Designing a nanobody against Licpodalin-4 1

The target was Licpodalin-4 1, a protein from Amblyomma ticks, and the sequence used may cover only one domain. Its site combined a short helix, part of a strand and the surrounding loops. All structures and binding outcomes described here came from computation, not from experiment.

Target sequence: MKARGMFLLALSLSALSTAIGTEIGPDPYEEDCMHFSEQKIRDMVNINGPLYVKLRNYDTRTHYRCHSMENIQQMSENVYRYRLRALYTRNRTFTEHYINSTLWESGLHEEPNAANYTENNNNVTVKLMTKNDNNTCFVLVRYTTDNEKHCDLLMTRETVDSHIPESCGGVYLQHCTNYREFSVELWKKNCSSDINIYEQLPAC

Starting nanobody sequence: EVQLVESGGGLVQPGRSLTLSCAASGFTVSNGYAGWYRQAPGKQRELVAAILLNISAYADSVKGRFTISRDNAKNSIYLQMNSLRPEDTALYYCAAFDESSGKLYWGQGTQVTVSS

Predicted complex (target, then binder):
Amino acid sequence: MKARGMFLLALSLSALSTAIGTEIGPDPYEEDCMHFSEQKIRDMVNINGPLYVKLRNYDTRTHYRCHSMENIQQMSENVYRYRLRALYTRNRTFTEHYINSTLWESGLHEEPNAANYTENNNNVTVKLMTKNDNNTCFVLVRYTTDNEKHCDLLMTRETVDSHIPESCGGVYLQHCTNYREFSVELWKKNCSSDINIYEQLPAC
Amino acid sequence: EVQLVESGGGLVQPGRSLTLSCAASGFTVSNGYAGWYRQAPGKQRELVAAILLNISAYADSVKGRFTISRDNAKNSIYLQMNSLRPEDTALYYCAAFDESSGKLYWGQGTQVTVSS
């Protein structure tokens, strides 16, 4: 009787919360049709050169800095090979690994807005939340299995040391921060120098 | 000792202005994430305005009326509140992220009451 009562109460509360959480509500920013024109992920993958992570709102105590992602090869119509790098600050060495990113359309999008890839044997889905008209900044979002919103604000090599464009910065601050989550600045002033030194080293 | 101290709250008539101040000690707020939050009775705490590097963001309910700013020389964050309305009545909190500790710190709050 007690176990059945606890089960019914827990199930009832869980079912009600789940039903409320999954029923009618406004679409998230990355699925809001008013913003689809800023969510064309092909504009991001077509950038020549690396995109640098200026800010992110997760794993904020990391010992890595100067994160970058670079489309280095188009494998097929919707599949791109990306090189991911980051500086390990303790010994000032770069780590490097590769993913294949597959573009697709989520929700009601009529052009690709999302990408899937595998990293460390985990499937990851990321969506383009917004970009500016000049294609110099991008805000990516993904959700963990615990439904935590993880965002990355990316900037091009040419602009990452300049001010964050307000269209990307505004959306990031408004939708990727809250009173329990904050952001870490992953791009530091010395990152350009560190990357240039690393890129000048012999391949072997 | 890390501390955030809000000031500038009070009772004001609708349509008037207030400036809230948040003085930080024990860490530097320059360039980092900082924000103003508010909590009305019976409601959840909500973001009002945030600033990070050169960018600012505002809740829709306060856009065009409120302005967040930062004064690095005074190690302080401000919220200019213009055209105040009764629905702006709340306890206002300052929050600021300290990169060296990896923690978001909160002030004690300052009460703003807008009524005739």

Residues are numbered sequentially along each chain, not by an antibody scheme. In the starting model, the binder's Tyr33 in CDR1 and Leu52, Ile55 and Ala57 in CDR2 gathered around target Leu173, while binder Asn54 hydrogen-bonded to the backbone of target Ile164. In CDR3, Phe97 and Leu104 met target Phe182, and Glu99 formed a salt bridge with target Lys188. The binder's framework residues Tyr37 and Trp106 lay against target Tyr179. Each round mutated the template, meaning the best design so far.

Round 1 combined Ile51 to Val, Leu53 to Ile and Asn54 to Glu in CDR2, and the modelled interface deteriorated. The original residues had reached target His163, Ile164, Glu185 and, faintly, Leu173. The mutant could not be placed reliably, so its contacts offered no explanation.

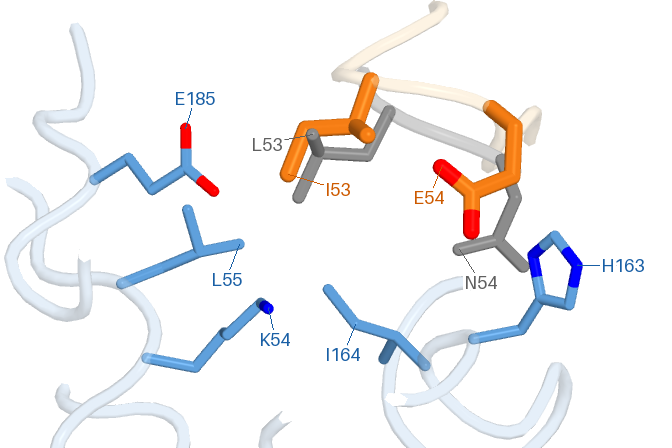
Leu53 to Ile and Asn54 to Glu near target His163, Ile164 and Glu185, with old side chains gray, new ones orange and target residues blue. Each close-up shows one of several predicted models, with close polar atoms joined by dashes; the description keeps to bonds found in a majority of the models.

Round 2 changed Phe97 to Leu in CDR3 and left predicted binding about the same. Either hydrophobic side chain rested against target Phe182, suggesting that the binder's ring was dispensable. The starting design remained the template.

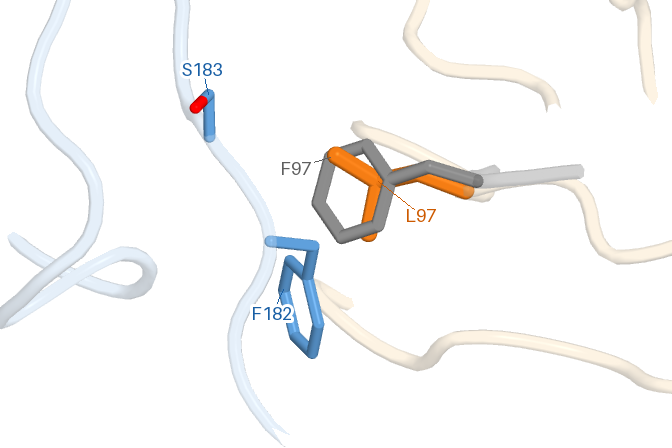
Phe97 to Leu beside target Phe182 and Ser183.

In round 3, Tyr33 to Thr in CDR1 was predicted to weaken binding. Tyrosine had lain against target Leu173 and Thr177, whereas threonine only grazed Leu173 and Ser183. It was probably too short to span the gap, and tyrosine stayed.

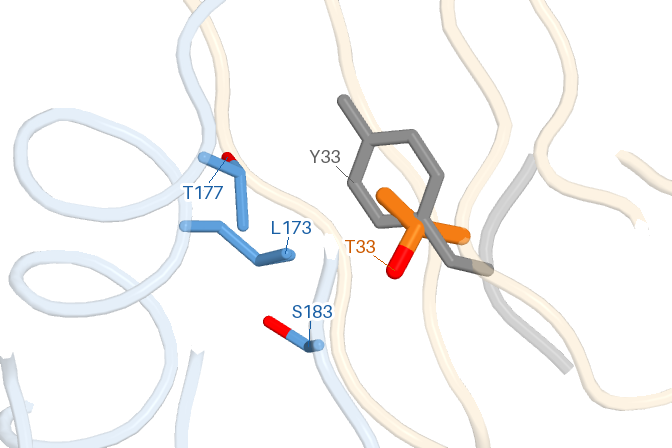
Tyr33 to Thr near target Leu173, Thr177 and Ser183.

Round 4 joined Gly32 to Ser in CDR1 with Leu52 to Ile and Ala57 to Gly in CDR2, and the modelled interface improved greatly. Ile52 kept target Leu55 and Leu173 and added Ser183, Gly57 only brushed the helix, and residue 32 still had no stable partner. Binder Tyr33 traded target Leu173 for Ser183, while framework Leu47 reached target Thr177 and Asp60 hydrogen-bonded to target Gln174. Removing a methyl group at 57 may have let the binder settle differently, but no mutation was isolated. All three entered the template.

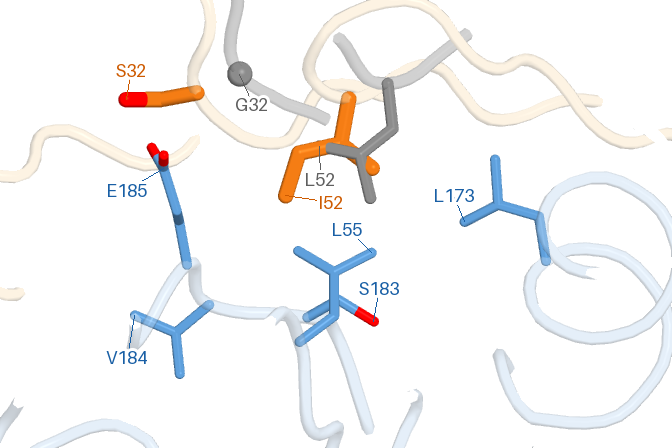
Leu52 to Ile and Gly32 to Ser, with target Leu55, Leu173 and Ser183.

Gly102 to Ser in CDR3, tried in round 5, made no appreciable difference to predicted binding. A glancing contact with target Arg61 became a closer one with a backbone hydrogen bond, so an added bond need not bring a benefit. The template kept glycine.

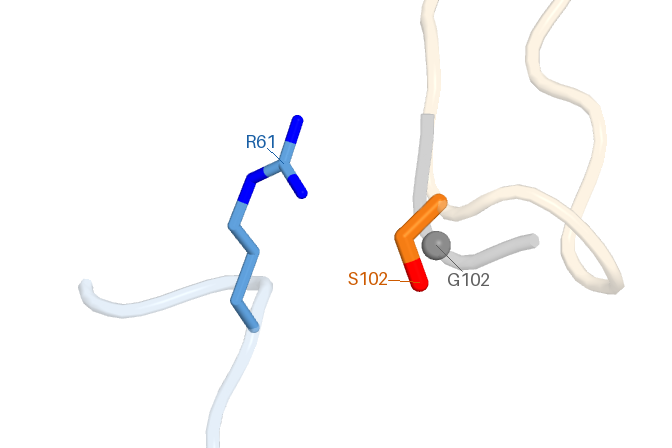
Gly102 to Ser beside target Arg61.

Round 6 made Ile52 to Leu and Gly57 to Phe in CDR2, plus Glu99 to Tyr in CDR3, for a large predicted loss. Leu52 gave up target Ser183, and Phe57 lay against target Leu173 and Gln174. Tyr99 met target Ser183 and Val184, removing a like-charge encounter with Glu185 but also the salt bridge to Lys188. Binder Tyr33, Arg45 and Leu47 lost contacts too. Bulk against the helix or the missing salt bridge could have been responsible, and the set was dropped.

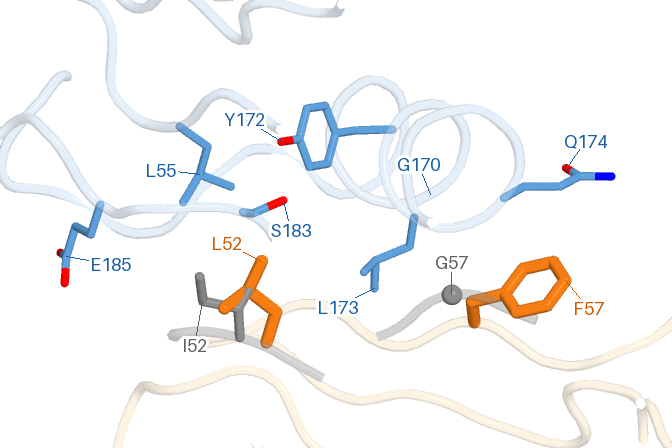
Ile52 to Leu and Gly57 to Phe near target Leu55, Leu173, Gln174 and Ser183.

Round 7 repeated Phe97 to Leu, and this time the mutant was predicted to bind more tightly. Phenylalanine had touched target Phe182 and Val184 in this template, while leucine touched only Phe182. The contacts did not explain the gain, but the contrast with round 2 suggested a dependence on the mutations acquired since. Leu97 was carried forward.

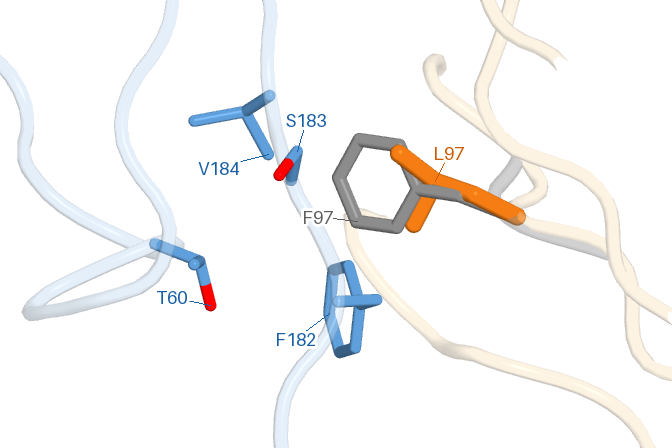
Phe97 to Leu with target Phe182, Ser183 and Val184.

With Leu53 to Val in CDR2, in round 8, the modelled interface deteriorated. Valine retained target Glu185 and even added Ile164, so no lost partner accounted for the result. The shorter side chain may have filled the space less well, and leucine was retained.

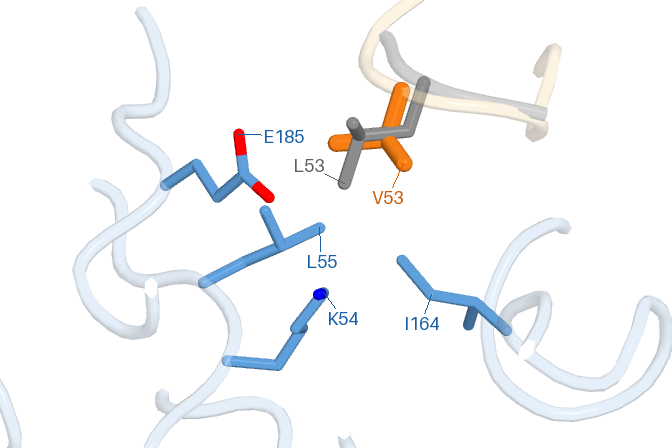
Leu53 to Val near target Ile164 and Glu185.

Round 9 changed Ile55 to Trp in CDR2, which was predicted to weaken binding sharply. Isoleucine had nestled among target Ile164, Gly169 and Leu173. No dependable arrangement emerged for the mutant, so crowding by the large indole was only a plausible guess. The template was unchanged.

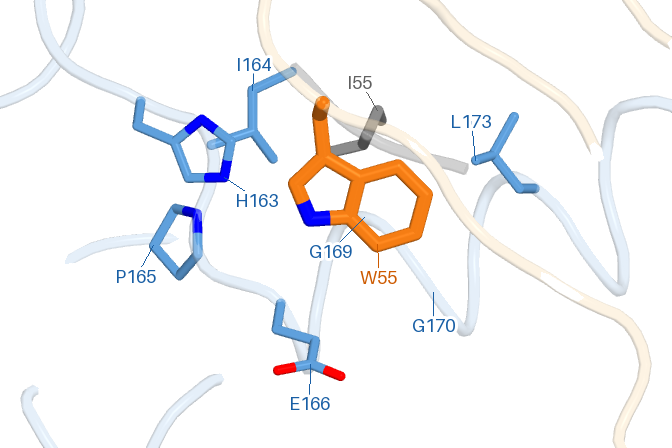
Ile55 to Trp with target Ile164, Gly169 and Leu173.

Round 10 combined Ala50 to Met and Ile55 to Leu in CDR2 with Leu104 to Ile in CDR3, and the modelled interface deteriorated markedly. Positions 55 and 104 kept their partners, while Met50 reached target Leu173 and Tyr179, where alanine had merely skimmed Leu173. The binder shifted: its Leu53 gained target Lys54, but its Tyr33 lost Thr177 and Ser183 and its Arg45 lost Tyr179. Methionine may have acted as a wedge, though it was never tested alone. None of the three was kept.

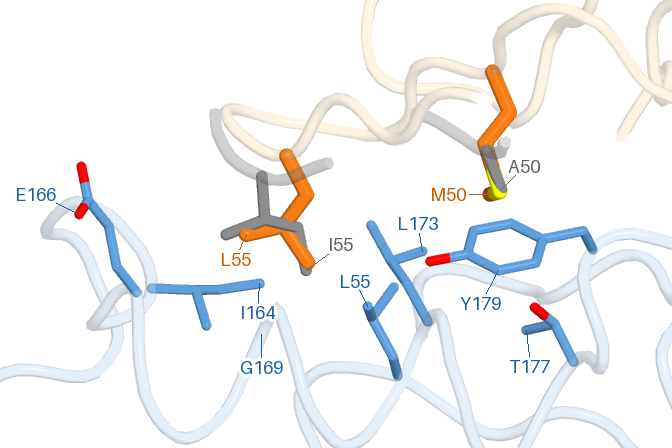
Ile55 to Leu and Ala50 to Met near target Ile164, Leu173 and Tyr179.

In round 11, Ile55 to Ala gave a predicted gain. Alanine held on to target Ile164 and Gly169 but released Leu173, which binder Ala50 now met more fully. Binder Leu53 and Trp106 also regained target Ile164 and Tyr179, respectively. A smaller residue apparently let other parts of the binder sit closer, and Ala55 joined the template.

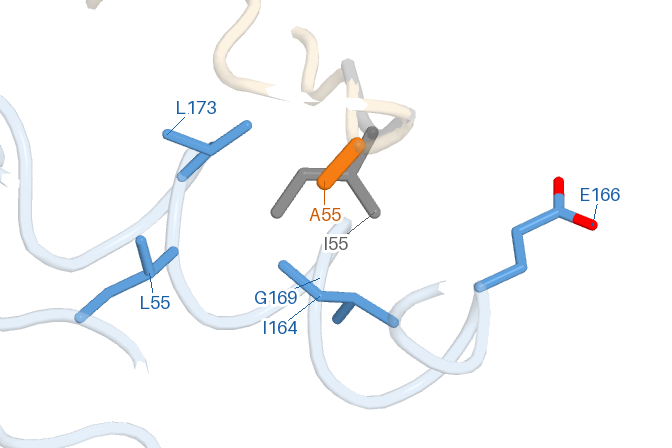
Ile55 to Ala with target Ile164, Gly169 and Leu173.

Round 12 made Ile52 to Ala, Gly57 to Ala and Tyr58 to Ser in CDR2, and the mutant was predicted to bind far more weakly. Ile52 had spanned target Leu55, Leu173, Ser183 and Val184, while the other two lightly touched the helix. Losing that central hydrophobic side chain was a possible cause, but the mutations came together and yielded no trustworthy placement. They were discarded.

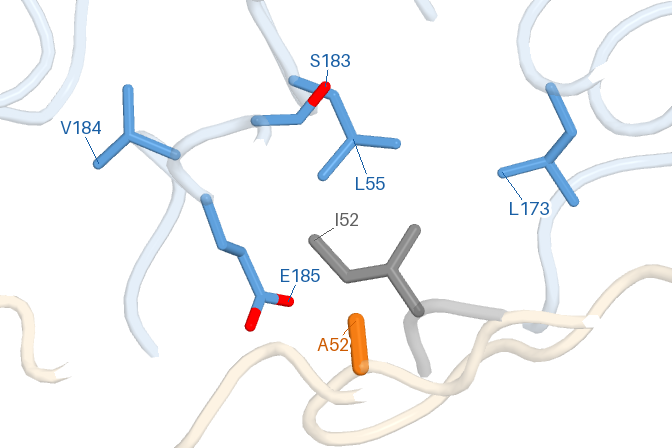
Ile52 to Ala among target Leu55, Leu173, Ser183 and Val184.

Leu53 to Ile, alone in round 13, left the modelled interface about as good as before. Both isomers contacted target Ile164 and Glu185. Set beside the valine result, this suggested that size mattered more than branching here. The template kept leucine.

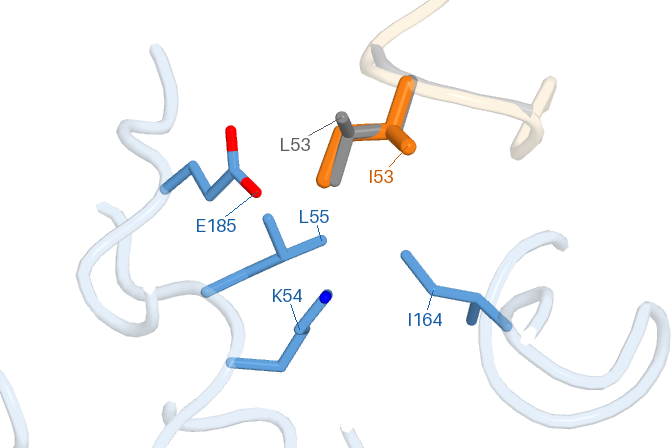
Leu53 to Ile near target Ile164 and Glu185.

Round 14 changed Ala55 to Phe and brought a large predicted loss. The ring added target His163, Pro165 and Glu166 to alanine's partners, and binder Asn54 gained a hydrogen bond to His163. However, binder Ala50, Ile52 and Asn54 lost their packing against target Leu173, Val184 and Ile164, respectively. As suspected for tryptophan, bulk here seemed to spoil the surrounding fit, and alanine stayed.

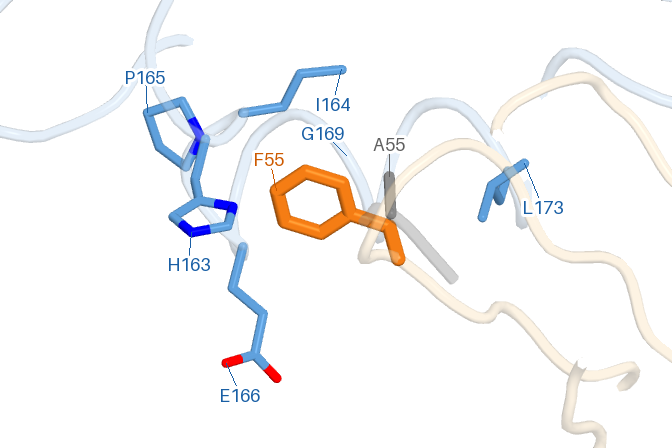
Ala55 to Phe with target His163, Ile164, Pro165, Glu166 and Gly169.

In round 15, Tyr58 to Asp in CDR2 was predicted to weaken binding greatly. Both residues only grazed target Gln174, so the effect was probably indirect. Binder Tyr33 lost target Thr177, Ala50 lost target Leu173, and Tyr37 lost its hydrogen bond to the backbone of target Asn178. Tyr58, which was retained, may have supported the shape of the binding face.

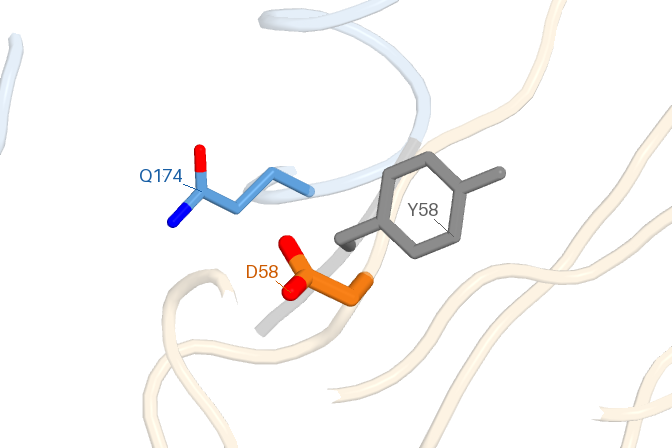
Tyr58 to Asp beside target Gln174.

Round 16 changed Leu104 to Val in CDR3, and predicted binding held steady. Valine still met target Phe182, now joined by binder Tyr37 and Ala95. Binder Tyr33 exchanged target Thr177 for Leu173, while the framework's hydrogen bond to target Asn178 and its Arg45 contact with target Tyr179 disappeared. These changes seemed to cancel, and leucine stayed.

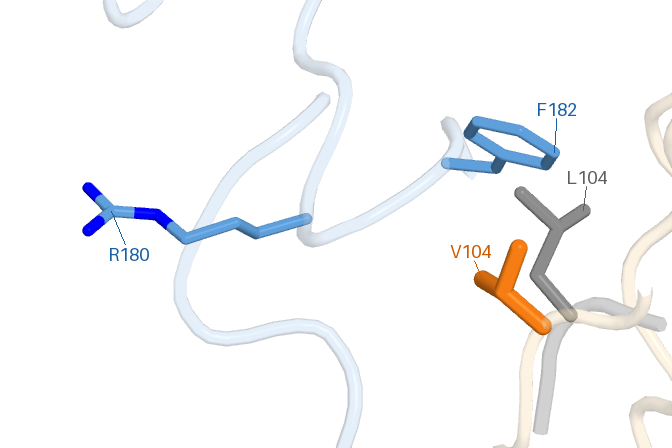
Leu104 to Val near target Arg180 and Phe182.

The best design was the template from round 11, carrying Gly32 to Ser, Leu52 to Ile, Ile55 to Ala, Ala57 to Gly and Phe97 to Leu. Its interface was modelled with confidence, and it was predicted to bind far more tightly than the starting nanobody.

Final nanobody sequence: EVQLVESGGGLVQPGRSLTLSCAASGFTVSNSYAGWYRQAPGKQRELVAAIILNASGYADSVKGRFTISRDNAKNSIYLQMNSLRPEDTALYYCAALDESSGKLYWGQGTQVTVSS

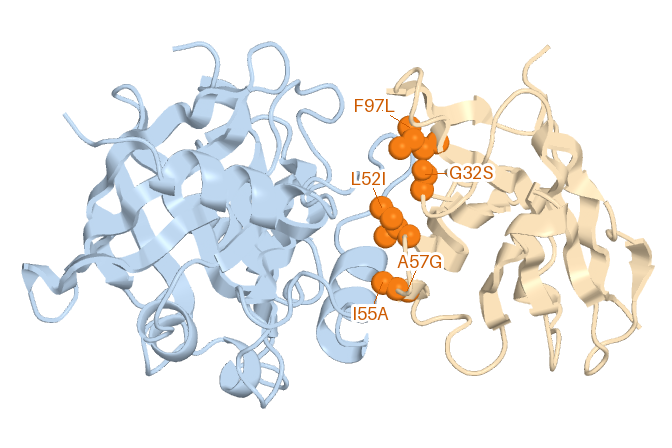
The whole final complex, with the target pale blue, the binder pale orange and side chains that differ from the start as orange spheres.

The predictions favored a close hydrophobic fit around target Leu173 and Ile164, with binder Ile52 at the centre, leucine or isoleucine at 53, alanine at 55 and Asn54 bonding to the target backbone. Small residues at 50 and 57 also appeared suitable, although the evidence there, as at 52, came from combined mutations. Target Phe182 was well served by aliphatic side chains: leucine at binder position 97, and leucine or valine at 104. Around this core, the best model used Tyr33 to reach target Thr177, Phe182 and Ser183, framework Tyr37, Arg45 and Trp106 to cover target Tyr179, Asp60 and Lys63 to hydrogen-bond to target Gln174, and Glu99 to pair with target Lys188. The predictions disfavored aromatic bulk at binder position 55, shortening Tyr33 or Leu53, and aspartate in place of Tyr58. Extra contacts at one position were worth little when they cost the fit of the rest.